The target was the thioredoxin-like protein YdfQ from Prolixibacter.

Target sequence: MHFEELVETEALVLLYFTGPNCSVCHVLRPKVEALVQSEFPKVAFRAVSVDQEPELAASFSVFTVPTVIFFAEGKETFRKVRAFSLDELQGDMSRIYRFFED

Starting nanobody, numbered sequentially along the chain: QVQLVESGGGPVEAGGSLRLSCAASGRTSNVLYMAWFRQAPGKEREFLSVLSFLLNETSIADSVKGRFTMSRDPAKITVYLQMNGLKPEDTAVYYCAAASGSRRRPPRLDEDYLDWGQGTQVTVSS

Predicted starting complex, target first:
């Protein structure tokens, strides 16, 4: 998987960093995916397993999971680490997503 | 639609300065980029600069780098082009353009922009 290429080629990307031993990550992931599918259909969502992609996680300075990073036009606009609500995520995404609405 | 109105053009002596303004109105909530172009008589439209309202970053064409700078109003969807050291070769109609974030990179080509102003004439005398 070429996550760096995805971030450089897609207008909007949400990377979701997870791990095999993170039970919170497994509960939260489907909720984040559903939010993106329903409210932010132009956003490319990708999960990144830190155990399978440790160099990638390090290159984005991801040291704990879950972590989400939202990219617009190839640049990180915000991240949320560990404890965040879906309402907070939705709010932060909406502030940026408005630039990409028809 | 986004409506764009340029102002600040006019005659100026070589070596002089002008500051162009472009105000956006209408459906501006999705204006991610605003850009300056110019077109001299008989020439193709030339990209000069672009500003991203999301990243708060500017990019400027090499041909005018060091003489022209682009900026924005902190409170409204308005951009400026400060033009210093003007030369007769800078004589052109200067256009403001706007685009949403449906593009992958900061757009630098005139076909990347859907909304355009009517232009303002800059005439640099020798």
């Amino acid at each position: 998987m070429h996550f760096e290429e995805l971030v450089e080629t897609e207008a909007l990307v949400l990377l979701y960093f997870t791990g095999p031993n993170c039970s919170v990550c497994h509960v939260l992931r489907p909720k984040v995916e559903a939010l993106v599918q329903s409210e932010f259909p132009k956003v490319a969502f990708r999960a990144v397993s830190v155990d399978q992609e440790p160099e990638l996680a390090a290159s984005f300075s991801v040291f704990t999971v879950p972590t989400v990073i939202f990219f617009a036009e190839g640049k990180e606009t915000f991240r949320k680490v560990r404890a965040f609500s879906l309402d907070e995520l939705q709010g932060d995404m909406s502030r940026i997503y408005r630039f990409f609405e028809d | 639609q986004v409506q764009l109105v340029e102002s600040g053009g006019g005659p100026v002596e070589a070596g002089g300065s002008l500051r162009l303004s472009c105000a956006a109105s209408g459906r501006t909530s999705n204006v991610l980029y605003m850009a300056w172009f110019r077109q001299a008589p008989g020439k193709e439209r030339e990209f000069l600069s672009v500003l991203s309202f999301l990243l708060n970053e500017t990019s400027i064409a090499d041909s005018v780098k060091g003489r022209f700078t682009m900026s924005r109003d902190p409170a409204k969807i308005t951009v400026y082009l400060q033009m210093n050291g003007l030369k007769p070769e800078d004589t052109a109609v200067y256009y403001c353009a706007a685009a949403s974030g449906s593009r992958r990179r900061p757009p630098r080509l005139d076909e990347d922009y859907l909304d355009w102003g009517q232009g303002t004439q800059v005439t640099v005398s020798s």

All structures and changes in binding described here were computed predictions, not laboratory measurements.

## Trial 1: Positions 29 and 32

The swaps p.Ser29Lys/p.Leu32Phe altered the binder's CDR1 loop, where the Ser29 backbone hydrogen-bonded to target Arg98 and Leu32 rested against target Phe99 and Phe100. The variant was a far poorer predicted binder than the starting design, which remained the current lead. It could not be placed reliably on the target. A ring at position 32 may have crowded the target's phenylalanines, but neither swap was tested alone.

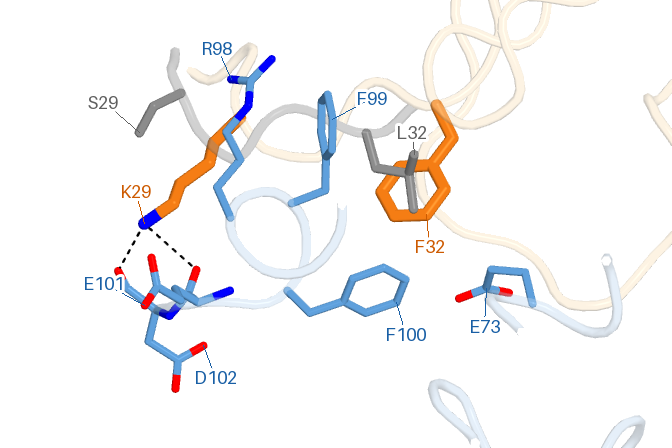
The swaps p.Ser29Lys/p.Leu32Phe near target Arg98, Phe99 and Phe100, with old side chains in gray, new ones in orange and target residues in blue. Each close-up shows one of several predicted models, with close polar atoms joined by dashes; the discussion ignores those that don't recur across predictions.

## Trial 2: Positions 31 and 55

In p.Val31Thr/p.Leu55Pro, the binder exchanged a CDR1 valine that grazed target Phe99 and a CDR2 leucine that lay against target Lys75. This was predicted to impair binding severely. No dependable bound arrangement emerged; proline, which restricts the backbone, may have distorted CDR2.

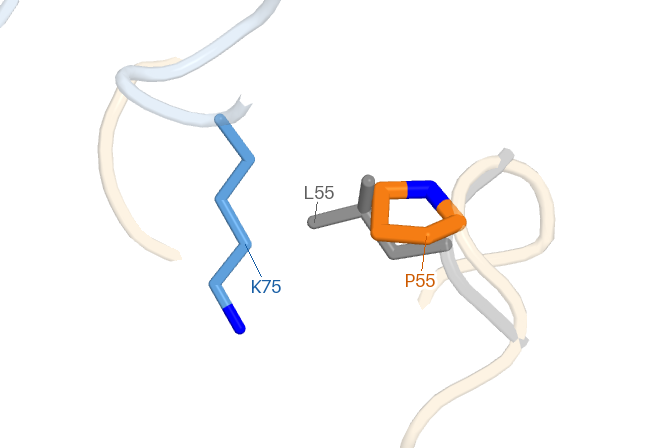
The p.Leu55Pro swap beside target Lys75, with the variant overlaid on the earlier design's pose.

## Trial 3: Positions 55 and 103

The pair p.Leu55Phe/p.Arg103Ile replaced the same leucine next to target Lys75, plus a CDR3 arginine that brushed target Ala11. The result was a better predicted binder and became the current lead. Phe55 spread across target Ala72, Lys75 and Thr77, while Ile103 lightly met target Thr9 and Ala11. The broad ring plausibly covered the target's strands more fully, although either swap could have supplied the gain.

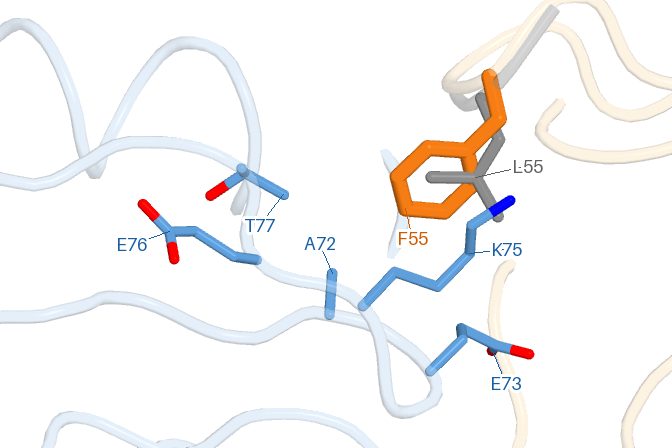
The p.Leu55Phe swap with target Ala72, Lys75 and Thr77.

## Trial 4: Positions 30 and 55

Before p.Asn30Trp/p.Phe55Tyr, binder Asn30 lay against target Phe99 and hydrogen-bonded to the backbone of target Glu101, while Phe55 covered target Ala72, Lys75 and Thr77. The pair was predicted to be highly damaging. Trp30 only skimmed the surface, and Tyr55 kept target Lys75 but traded Ala72 and Thr77 for packing and a hydrogen bond with Glu73. Binder Arg27 also lost a hydrogen bond to the backbone of target Asp102. Tryptophan's bulk, tyrosine's need for a polar partner, or both may have spoiled the fit.

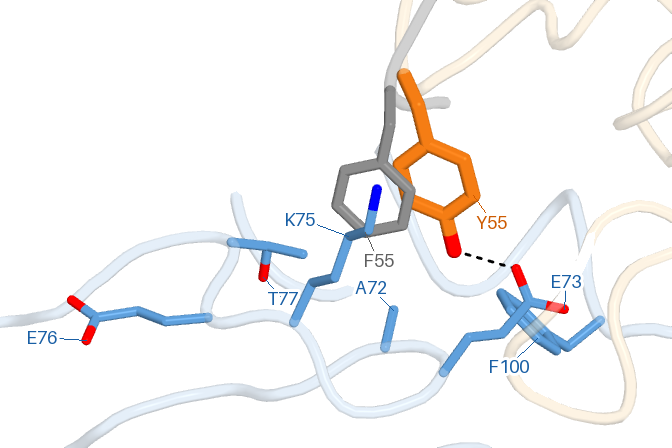
The p.Phe55Tyr swap among target Ala72, Glu73, Lys75 and Thr77.

## Trial 5: Position 102

The swap p.Ser102Gly removed the side chain of a CDR3 residue whose backbone hydrogen-bonded to target Glu73. It was predicted to improve binding and was carried forward. Gly102 made only glancing contact with target Ala11, Glu73 and Phe100, so the contacts did not explain the gain. Glycine's backbone freedom may have eased the loop's fit.

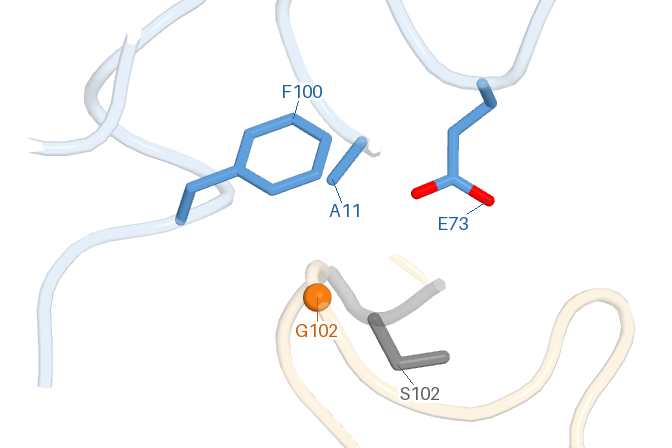
The p.Ser102Gly swap near target Ala11, Glu73 and Phe100.

## Trial 6: Positions 32 and 101

In the current lead, Leu32 nestled against target Glu73, Phe99 and Phe100, and Gly101 shared a backbone-to-backbone hydrogen bond with target Phe99. Changing both through p.Leu32Val/p.Gly101Asp gave a much poorer predicted binder, with no trustworthy placement. Valine may have been too short to pack well, and aspartate may have forced a charge into a tight, hydrophobic spot.

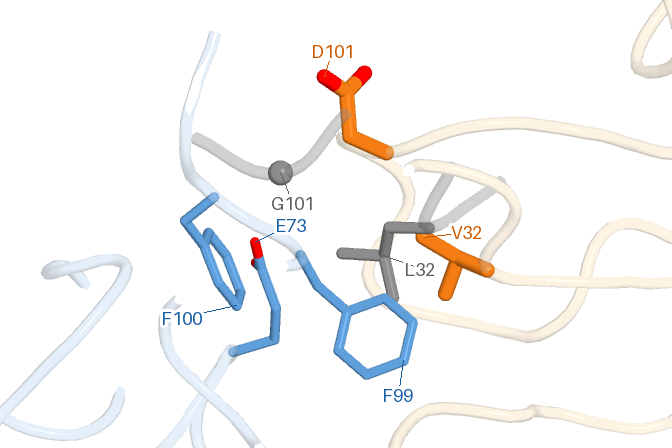
The swaps p.Leu32Val/p.Gly101Asp with target Glu73, Phe99 and Phe100.

## Trial 7: Position 29

With p.Ser29Tyr, a large ring replaced the CDR1 serine whose backbone bonded to target Arg98. The swap was predicted to be tolerated, with essentially no change, and was not adopted here. Tyr29 kept that bond and added one to the backbone of target Asp102. An extra hydrogen bond can bring little, perhaps because it merely replaces one to water.

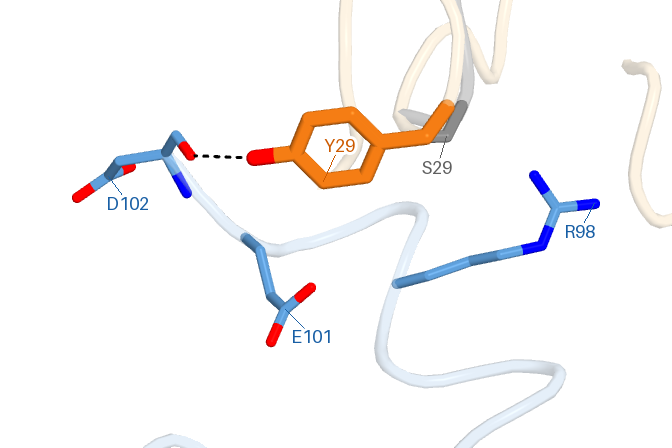
The p.Ser29Tyr swap beside target Arg98, Glu101 and Asp102.

## Trial 8: Position 31

The swap p.Val31Ile lengthened a CDR1 side chain that scarcely reached target Phe99. Predicted binding was about the same, and the current lead stood. Ile31 remained just as marginal, suggesting that the added carbon had nothing to pack against.

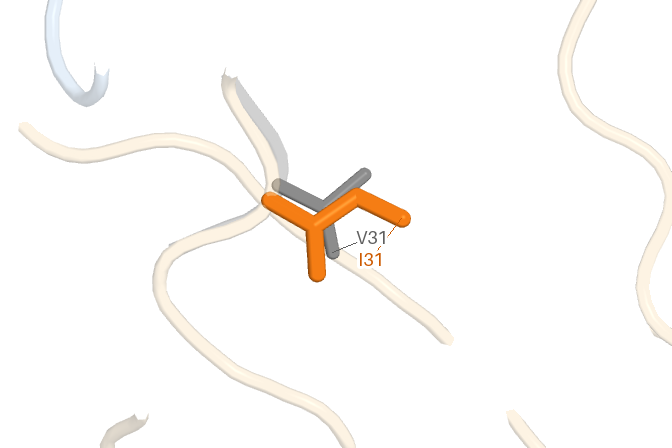
The p.Val31Ile swap, with no target residue near enough to draw.

## Trial 9: Positions 30 and 32

The pair p.Asn30Asp/p.Leu32Pro changed binder Asn30, which engaged target Phe99 and the Glu101 backbone, and binder Leu32, which met target Glu73, Phe99 and Phe100. Binding was predicted to be greatly impaired, and the bound geometry was uncertain. Aspartate may have been repelled by the target's acidic tail, while proline could have bent CDR1 and removed leucine's packing.

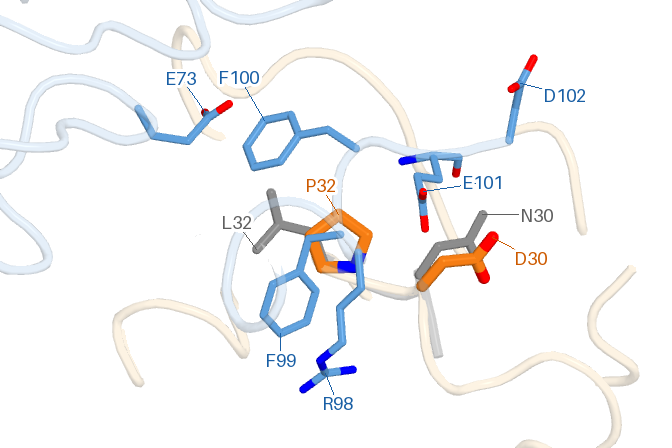
The swaps p.Asn30Asp/p.Leu32Pro, overlaid on the earlier design's pose, near target Phe99, Phe100 and Glu101.

## Trial 10: Position 101

The swap p.Gly101Ser added a small side chain where the CDR3 backbone paired with that of target Phe99. This made a poorer predicted binder. Ser101 instead hydrogen-bonded to target Glu73 and touched Phe100, and binder Arg105 gained a salt bridge to Glu73. However, binder Ser29 and Asn30 lost their hold on target Arg98, Phe99 and Glu101. Making room for even serine probably shifted the binder at CDR1's expense.

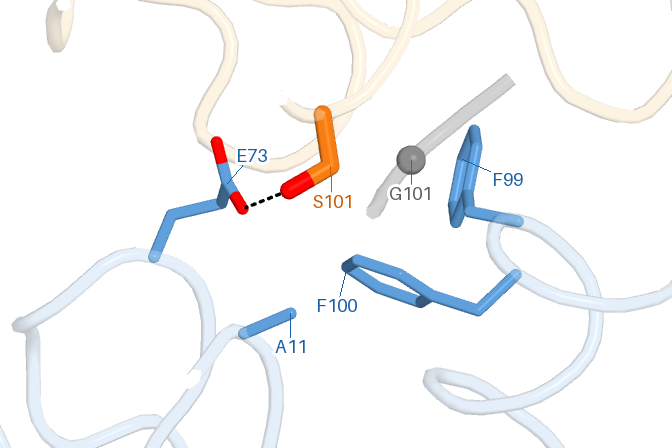
The p.Gly101Ser swap with target Glu73, Phe99 and Phe100.

## Trial 11: Position 33

In CDR1, p.Tyr33Lys put a positive charge where tyrosine had hydrogen-bonded to target Glu73. It was predicted to be strongly damaging. Yet Lys33 formed a salt bridge with Glu73, and binder Arg104 gained packing against target Thr9, so the contacts offered no clear explanation. Here the bridge may not have repaid the cost of stripping water from two charges.

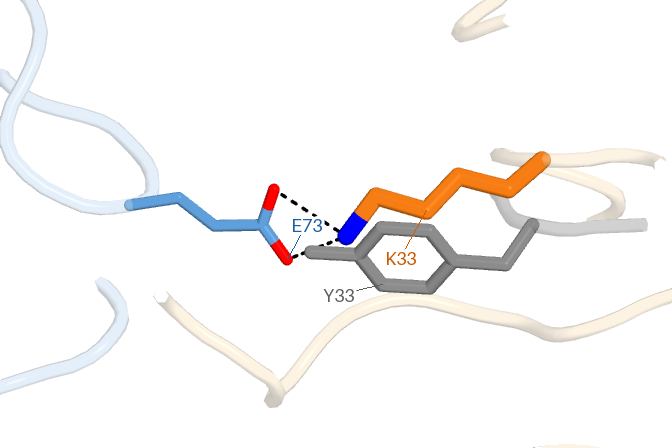
The p.Tyr33Lys swap opposite target Glu73.

## Trial 12: Positions 29, 33, 52 and 106

The set p.Ser29Tyr/p.Tyr33Lys/p.Ser52Asn/p.Pro106Phe spanned all three binder loops. Ser29 and Tyr33 had bonded to target Arg98 and Glu73 respectively, whereas Ser52 in CDR2 and Pro106 in CDR3 had no consistent target partner. The combination was predicted to be advantageous and became the current lead.

Tyr29 again added a bond to target Asp102, Lys33 bridged to target Glu73, and Asn52 hydrogen-bonded to that same glutamate. Phe106 made no lasting contact. Binder Arg105 settled against target Lys75, while binder Leu54 left target Phe99. Since the lysine alone had fared badly, its setting evidently mattered. Asn52 may have helped satisfy Glu73, but neither it nor Phe106 was tested separately.

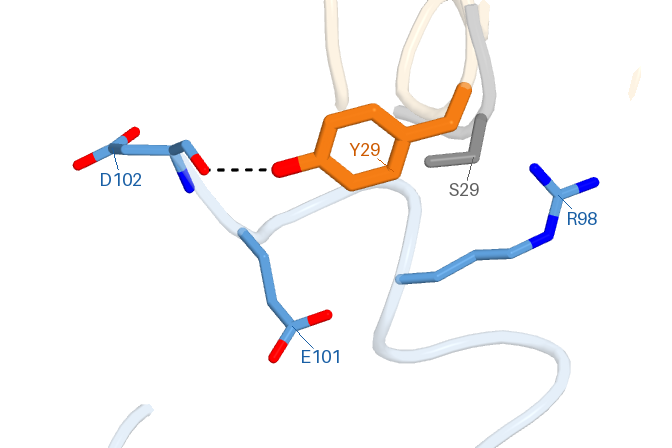
The p.Ser29Tyr swap near target Arg98, Glu101 and Asp102.

## Trial 13: Positions 27 and 102

The pair p.Arg27Met/p.Gly102Glu replaced a CDR1 arginine that grazed target Asp102 and the CDR3 glycine, whose backbone now bonded to target Glu73. A far poorer predicted binder resulted. Met27 had no stable contact, while Glu102 kept the backbone bond. Binder Asn30 turned from target Glu101 to Arg98, and binder Tyr29 lost its own bond to Arg98. Both swaps made the binder more negative, which probably suited this acidic site badly.

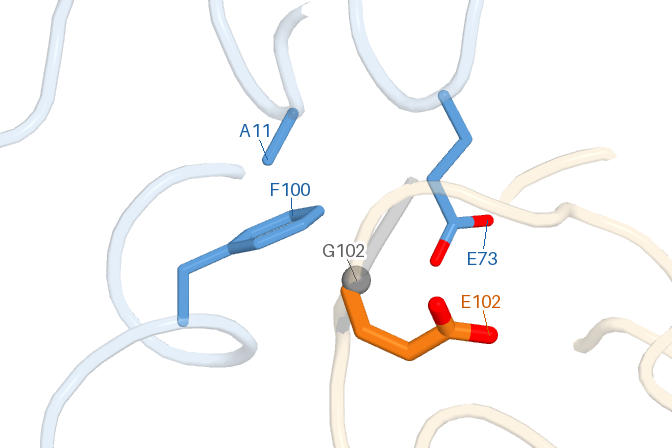
The p.Gly102Glu swap beside target Ala11, Glu73 and Phe100.

## Trial 14: Position 32

The single swap p.Leu32Tyr enlarged the CDR1 residue seated on target Phe99 and Phe100. It was predicted to impair binding sharply. Tyr32 retained both contacts and also packed against and hydrogen-bonded to target Glu73. Binder Gly102 lost its bond to Glu73, while binder Arg105 gained one to that residue's backbone. The larger, more polar side chain may have disturbed the network around the glutamate.

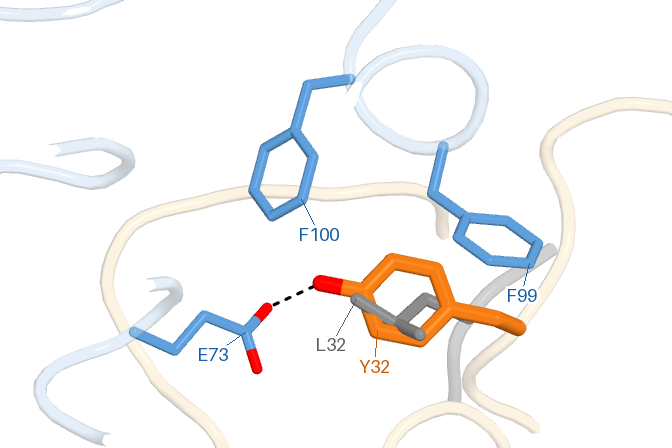
The p.Leu32Tyr swap among target Glu73, Phe99 and Phe100.

## Trial 15: Positions 30, 33, 54 and 101

The set p.Asn30Pro/p.Lys33Thr/p.Leu54Tyr/p.Gly101Tyr altered Asn30, which held target Phe99 and Glu101; Lys33, which bridged to target Glu73; Leu54, which leaned on target Ile96; and Gly101, which bonded to target Phe99. Together they were predicted to be very damaging, and no reliable complex was obtained. Lost polar partners and added bulk were plausible causes, but no single swap could be blamed.

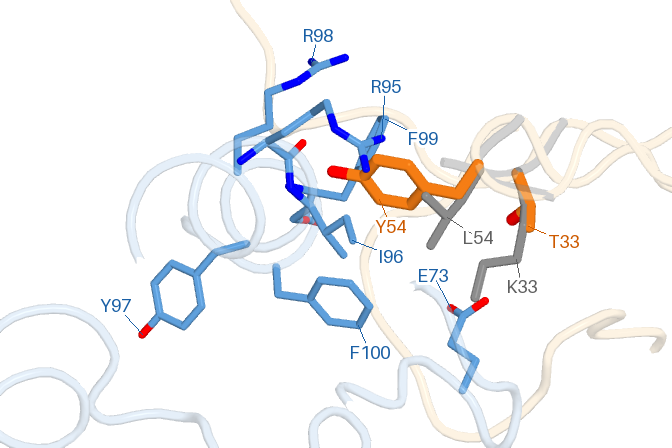
The swaps p.Lys33Thr/p.Leu54Tyr, overlaid on the earlier design's pose, with target Glu73, Ile96 and Phe99.

## Trial 16: Positions 54 and 55

In CDR2, p.Leu54Pro/p.Phe55Leu replaced the leucine on target Ile96 and the ring covering target Ala72, Lys75 and Thr77. The variant was a much poorer predicted binder whose position on the target was unresolved. Proline may have reshaped the loop, while the return to leucine at 55 offered less packing surface.

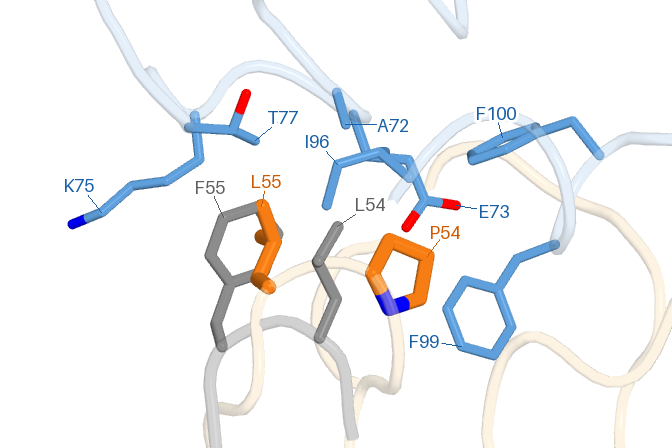
The swaps p.Leu54Pro/p.Phe55Leu near target Ala72, Lys75, Thr77 and Ile96.

## The resulting design

The best design came from trial 12 and was a far better predicted binder than the start, with a confidently modelled interface. It carried p.Ser29Tyr/p.Tyr33Lys/p.Ser52Asn/p.Leu55Phe/p.Ser102Gly/p.Arg103Ile/p.Pro106Phe.

Final sequence: QVQLVESGGGPVEAGGSLRLSCAASGRTYNVLKMAWFRQAPGKEREFLSVLNFLFNETSIADSVKGRFTMSRDPAKITVYLQMNGLKPEDTAVYYCAAASGGIRRFPRLDEDYLDWGQGTQVTVSS

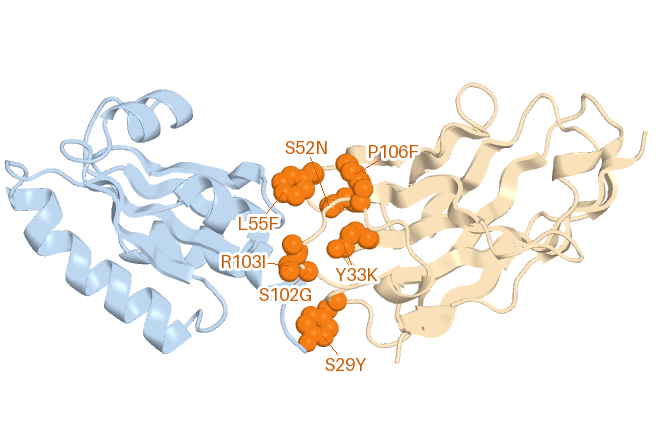
The whole final complex, with the target in pale blue, the binder in pale orange and side chains that differ from the start as orange spheres.

Around target Phe99 and Phe100, the predictions favored a close fit: binder Asn30 for packing and hydrogen bonding, a medium aliphatic Leu32, and glycines at 101 and 102. They favored hydrophobic cover nearby, with binder Leu54 on target Ile96, Phe55 across target Ala72, Lys75 and Thr77, and Ile103 on target Thr9. Target Glu73 was met by binder Lys33 and Asn52, though lysine was favored only in combination, and target Lys75 by the unvaried binder Glu57. Binder positions 29 and 31 tolerated tyrosine and isoleucine respectively.

The predictions disfavored side chains at binder position 101 and tyrosine at 32. On the weaker evidence of combined swaps, they also argued against new prolines in CDR1 or CDR2 and added negative charge near the target's acidic residues.